Researcher: A binder for this site has to cover exposed hydrophobic side chains while accommodating the acidic and basic residues among them. The target is the HRDC domain of the Drosophila melanogaster exosome complex component 10 homolog.

Target sequence: DNRQLYALRGIFEWRDATARSEDESYGYVLPNHMMLQIAESLPREMQGILACCNPIPPLVRQQLHTLHQIVLKARDQPLVK

The starting minibinder, of 87 residues: SAAERAGRLARFAPLIFNSLRRSTDKDGLIDLALLLYIAFDPVNGIDNPDDAAMEQLRASLRRMSSDEIVRVGKGFEDGVMRAYRRQ

This is the structural model for those sequences.
Amino acid sequence: DNRQLYALRGIFEWRDATARSEDESYGYVLPNHMMLQIAESLPREMQGILACCNPIPPLVRQQLHTLHQIVLKARDQPLVK
Amino acid sequence: SAAERAGRLARFAPLIFNSLRRSTDKDGLIDLALLLYIAFDPVNGIDNPDDAAMEQLRASLRRMSSDEIVRVGKGFEDGVMRAYRRQ
């Protein structure tokens, strides 16, 4: 599903930028398995993002709204088979 | 569970590779190849990527042509698909 890939790319870029700006490792910002789970699930609500992140990374909690907007933007992409 | 993670990786790998094959933007190709790498590396890439390895791969991909990057990505996709079938 192209929306899942769109979300994965957006979250990946957010993680890269956040790791650089916060001087933290990629895994501290958001482990790969959590990133993939969020992108596959495409949660409509912030609570769905939290459900993918146990325990929730501190920077994800801090920027939950930003991640939610990335997911919502991905959900709005037209479907391509 | 490990089976669920493997299934998720197997679903993403073809999507990433198909987008990589169609990309004409080299920065986009590099990002897609890095995403394939984290799907390929079931020991390190799933939970906690090695930042140094990721940056070394990024630097190597920057030195490659687009055709070479596509071939590297295919290798990663093939590895993911083999790993998934062994789950």

How are its variants compared?

Modeller: Structures and binding effects alike are computed, and none is measured. Each design is compared with its parent, the best design so far.

Researcher: What does D31E do in the binder's second helix?

Modeller: Predicted affinity increases, and this design becomes the parent. Binder D31 sits near the like charge of target E13. Glutamate still has that neighbour, but with an extra methylene it forms a salt bridge to target R9 and rests against target F12 and E13, which probably outweighs the repulsion. Binder L15 also gains contact with target D1.

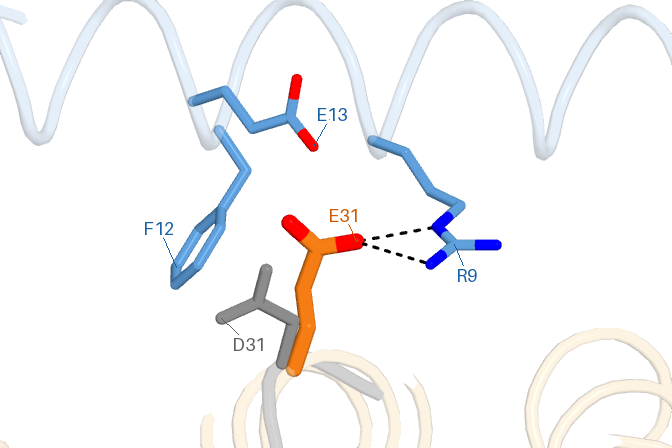
D31E beside target R9, F12 and E13, with the old side chain gray, the new one orange and target residues blue. Only one of the repeated predictions is pictured each time, with dashes for its possible hydrogen bonds; a bond that most other predictions lack is treated as absent in the text.

Researcher: And the same lengthening in the third helix, D51E?

Modeller: That design is predicted to bind far more weakly, so D51 stays. The aspartate lies against target S25 and Y26 and hydrogen bonds to the Y26 backbone. With glutamate, the binder cannot be placed reliably. A backbone partner offers little flexibility, so the shorter reach may suit it better.

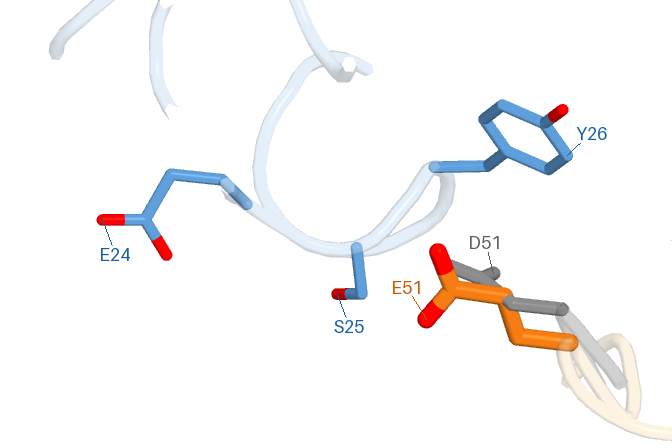
D51E with target E24, S25 and Y26.

Researcher: What about reversing a charge with E31R?

Modeller: Predicted affinity decreases sharply, and the parent keeps E31. No dependable arrangement of the complex emerges. Arginine could in principle pair with target E13, but it gives up the salt bridge to target R9 and brings a like charge toward it. I infer that R9 is the more important partner.

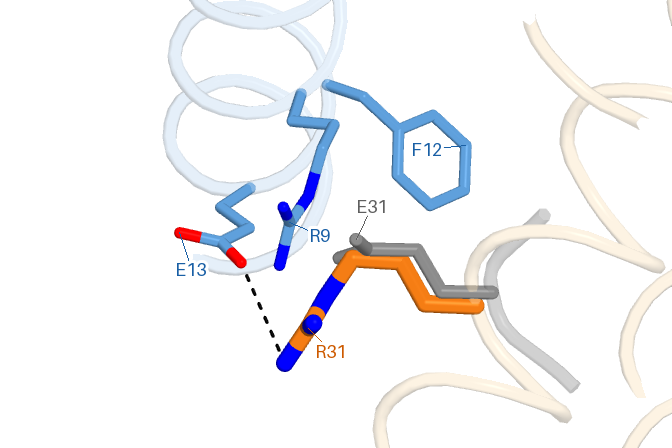
E31R with target R9, F12 and E13.

Researcher: How does R8A fare, in the first helix?

Modeller: It is predicted to bind much more weakly and is dropped. Binder R8 runs along target L36, Q37 and E40, forming a salt bridge with E40. The alanine complex is too uncertain to read. A methyl group may cover too little of that surface in this parent, so the loss cannot be assigned to charge alone.

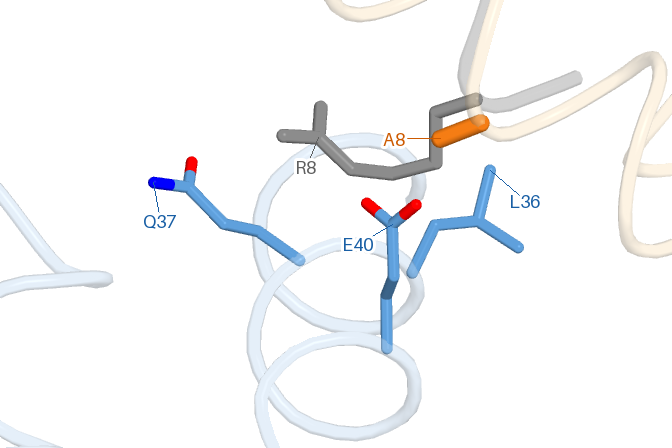
R8A with target L36, Q37 and E40.

Researcher: What happens with D47S, in the loop between the second and third helices?

Modeller: There is a large decrease in predicted affinity, so D47 remains. In the parent it hydrogen bonds to target H33. Serine is shorter and uncharged and may fail to hold the loop there, though the new complex is too poorly defined to confirm that.

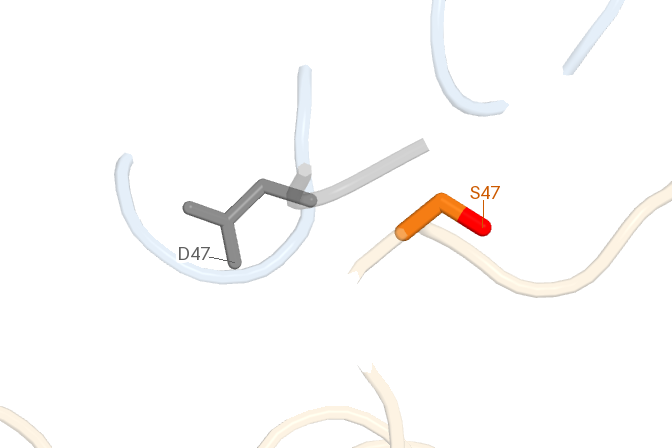
D47S, with the old binder laid onto the new pose and no target residue close enough to be drawn.

Researcher: And P42V, in the second helix?

Modeller: This design is predicted to bind far more tightly and becomes the parent. Binder P42 has no consistent target contact, whereas valine sits against target N32 and L36. Binder I38 also gains target F12 and M35, and binder L9 gains target L36, while binder R8 loses target Q37. Proline lacks the backbone NH used in helical hydrogen bonding, so removing it may let the helix settle against the target. That could matter more than valine's own contacts.

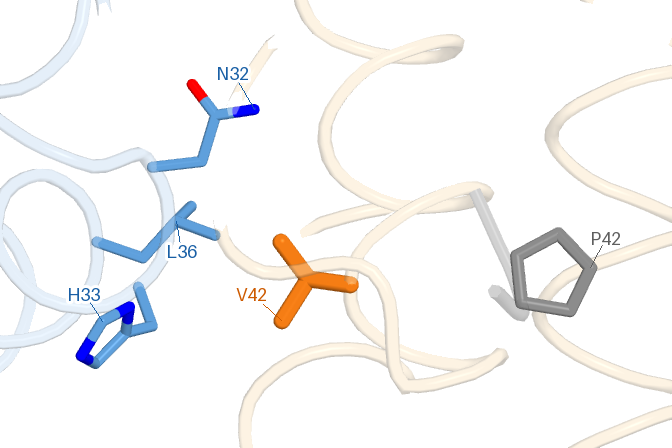
P42V with target N32, H33 and L36, the old binder laid onto the new pose.

Researcher: What about replacing the loop proline, with P49N?

Modeller: Predicted affinity is about the same, and the parent stands. Binder P49 touches target Y26, G27 and N32, while asparagine finds no steady partner. Nearby, binder D47 trades its backbone hydrogen bond with target N32 for hydrogen bonds to target H33. Binder R8 regains target Q37, and binder V42 and M54 lose some packing. These changes may roughly cancel.

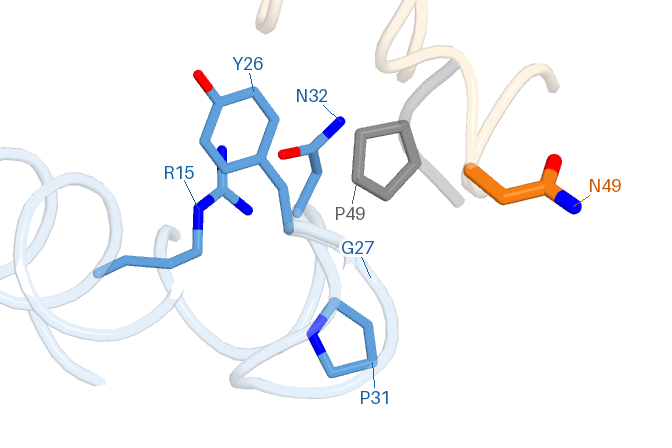
P49N with target R15, Y26, G27, P31 and N32.

Researcher: What does R63S do in the third helix?

Modeller: It leaves predicted affinity essentially unchanged and is not carried forward. Neither arginine nor serine keeps a contact with the target, which probably explains why size and charge matter little here.

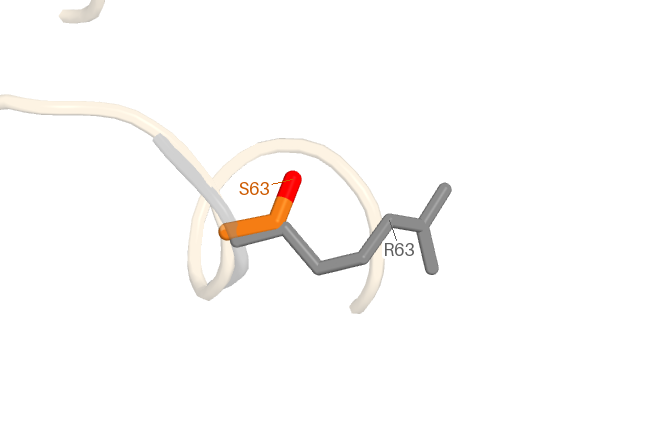
R63S, with no target residue close enough to be drawn.

Researcher: And L34H, in the second helix?

Modeller: The design is predicted to bind more weakly, so L34 stays. Both side chains meet target F12, but the more polar histidine is probably a poorer cover for that hydrophobic ring. Elsewhere, binder L9, F12 and V42 lose packing, although binder I16 gains target L5. Like charges also approach, with binder R22 near target K81 and binder R62 near target R20.

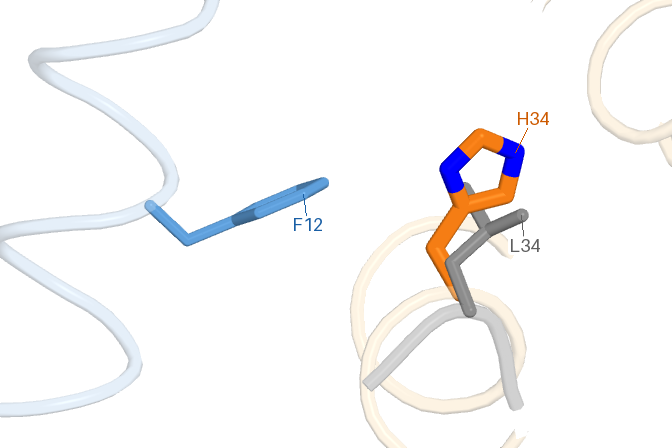
L34H with target F12.

Researcher: The binder has its own F12, in the first helix. What comes of F12Q?

Modeller: Predicted affinity decreases greatly, and phenylalanine is retained. Its ring nestles among target Q4, L8, L36, A39 and E40. Glutamine instead touches target D1 and hydrogen bonds to its backbone. Binder R11 loses its salt bridge to target E40, and binder R8 and L9 lose packing, while binder R5 picks up target L36, Q37 and E40. The ring appears to anchor this helix in a largely nonpolar patch that an amide suits poorly.

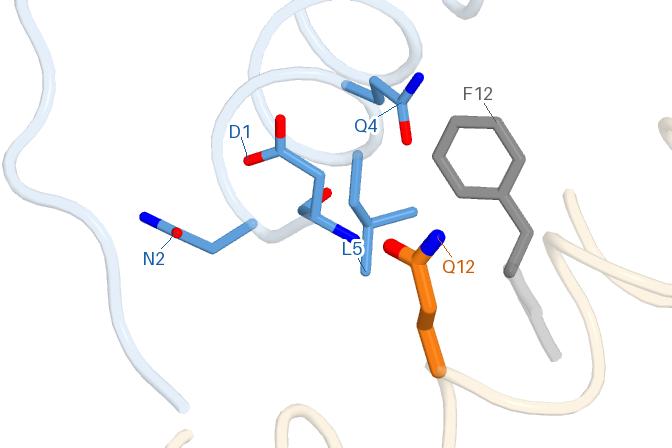
F12Q with target D1, N2, Q4 and L5, the old binder laid onto the new pose.

Researcher: Back in the second helix, how does E31M compare?

Modeller: Methionine gives a design predicted to bind more weakly, so E31 is kept. It lies against target R9, F12 and E13 and removes the like charge beside E13, but cannot form the salt bridge to R9. Taken with aspartate and arginine, this suggests the position wants both negative charge and reach.

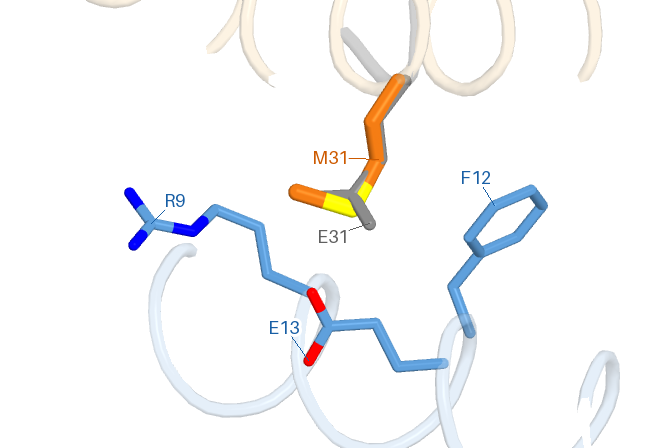
E31M with target R9, F12 and E13.

Researcher: What does D51E do now that the parent carries V42?

Modeller: Predicted affinity again decreases, though less severely, and D51 stays. This time the complex can be interpreted: glutamate still touches target Y26, but loses the hydrogen bond to its backbone and the contact with target S25. Binder D47 rearranges its hydrogen bonds, and binder L9 leaves target L36. This supports the idea that aspartate's length fits the target loop.

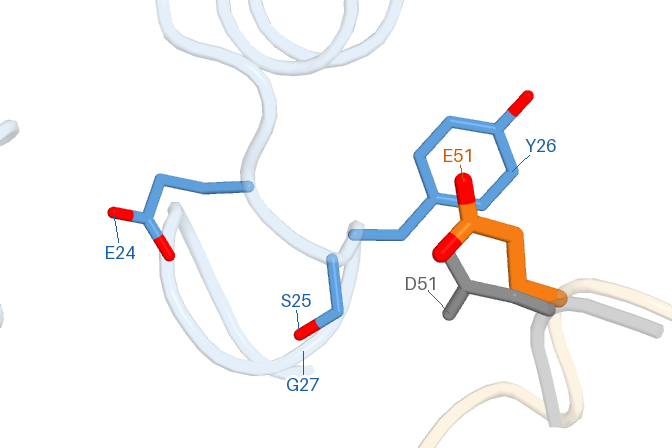
D51E with target E24, S25, Y26 and G27.

Researcher: And G28E, early in the second helix?

Modeller: It is predicted to bind slightly more tightly and becomes the parent. Glycine only grazes target R9, whereas glutamate lies along it and forms a salt bridge. The gain may be small because binder E31 already pairs with that arginine.

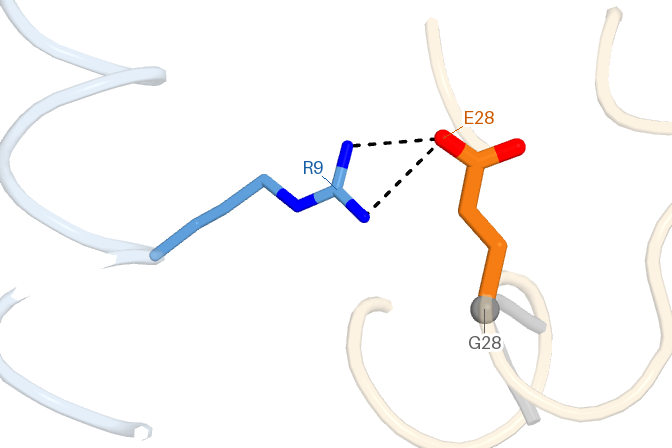
G28E with target R9.

Researcher: What about R8V, in the first helix?

Modeller: Predicted affinity hardly moves, and the parent keeps R8. Valine touches target E40 but gives up the salt bridge and the contacts with target L36 and Q37, while binder L15 loses target L5. That salt bridge therefore looks dispensable here. Valine may supply bulk that alanine lacks, but the parent has also gained V42 and E28, so the comparison is indirect.

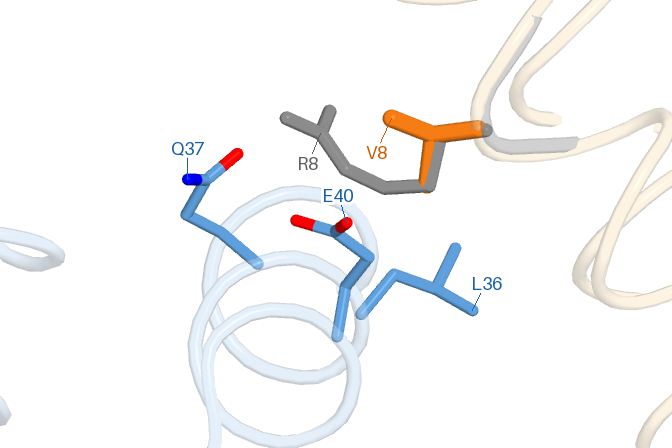
R8V with target L36, Q37 and E40.

Researcher: How does V42S fare in the second helix?

Modeller: It is predicted to bind about as tightly as the parent, which retains V42. Serine only brushes target N32 and L36, where valine makes fuller contact, and binder L15 and D47 lose some packing. Since a small polar residue does about as well, the earlier gain probably comes mainly from removing proline.

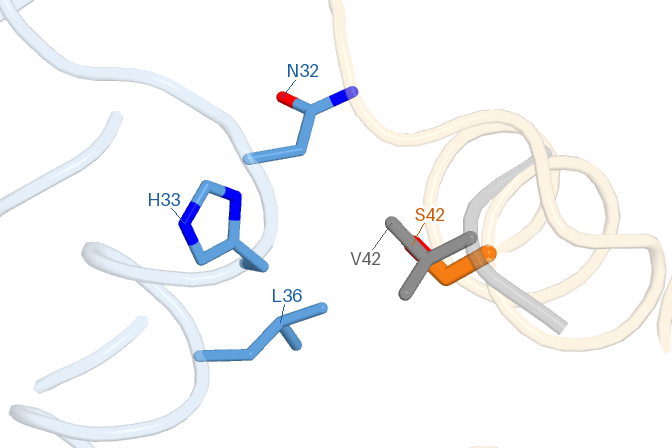
V42S with target N32, H33 and L36.

Researcher: And P49S, in the loop?

Modeller: There is no appreciable change in predicted affinity, so P49 remains. Serine replaces proline's packing against target Y26, G27 and N32 with a hydrogen bond to N32. Binder D47 gains hydrogen bonds to target H33, while binder L9 and V42 lose target L36. As with asparagine, the loop seems able to find a comparable arrangement.

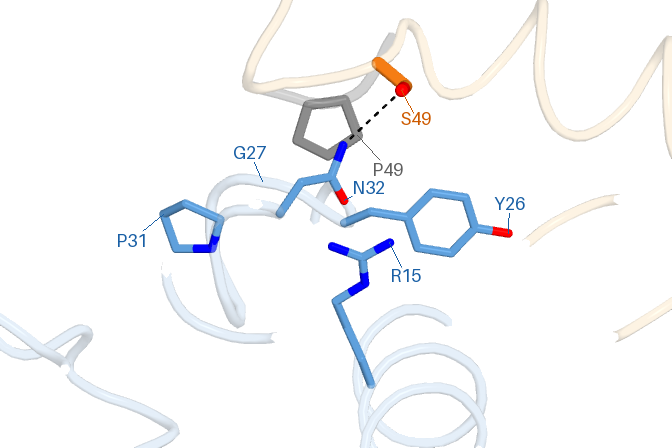
P49S with target R15, Y26, G27, P31 and N32.

Researcher: What does I38Y do in the second helix?

Modeller: Predicted affinity decreases steeply, and I38 stays. Isoleucine fits among target F12, N32 and M35, in the middle of the interface. The tyrosine design has no trustworthy placement on the target, so I can only infer that its larger ring and polar hydroxyl are hard to accommodate there.

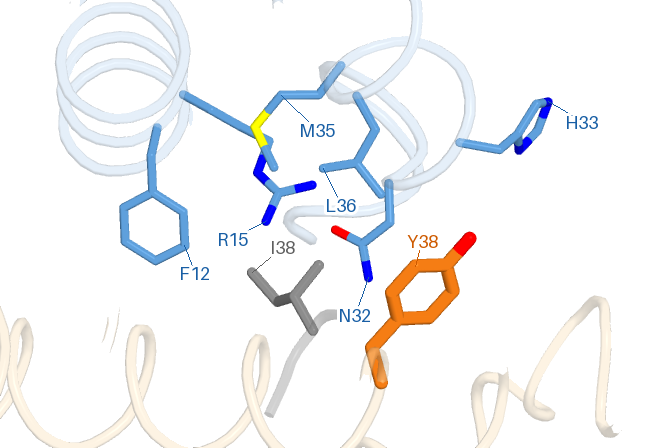
I38Y with target F12, R15, N32, H33, M35 and L36.

Researcher: Which design ranks highest overall?

Modeller: The one carrying G28E+D31E+P42V. It is predicted to bind far more tightly than the start, with moderate confidence in the modelled interface.

Its sequence: SAAERAGRLARFAPLIFNSLRRSTDKDELIELALLLYIAFDVVNGIDNPDDAAMEQLRASLRRMSSDEIVRVGKGFEDGVMRAYRRQ

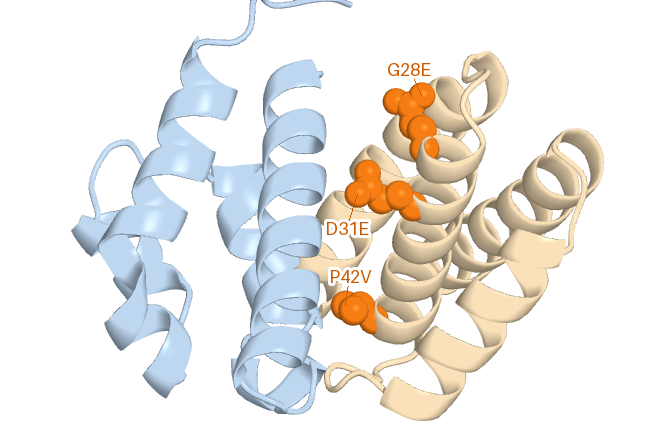
The whole final complex, with the target pale blue, the binder pale orange and the side chains of G28E+D31E+P42V as orange spheres.

Researcher: So what does this target want from a binder?

Modeller: The predictions favor a hydrophobic centre. Binder F12 supplies an aromatic ring against target L8, L36 and A39, while the aliphatic binder residues L34, L35 and I38 cover target F12. Around them, acidic side chains of suitable length are favored: glutamates at binder 31 and, less strongly, 28 for target R9, aspartate at binder 51 for the target Y26 backbone, and aspartate at binder 47 beside target N32 and H33. Binder R11, E55 and R58 form salt bridges with target E40, R20 and D16 respectively, though no substitution tests them or binder L35.

Within the binder, the predictions argue against proline at 42, glutamine at 12, histidine at 34, tyrosine at 38, serine at 47, a longer acid at 51, and losing or reversing the charge at 31. Position 8 tolerates valine in a later parent, while alanine is costly in an earlier one. There is more freedom at 49 and 63, and at 42, where valine and serine serve about equally.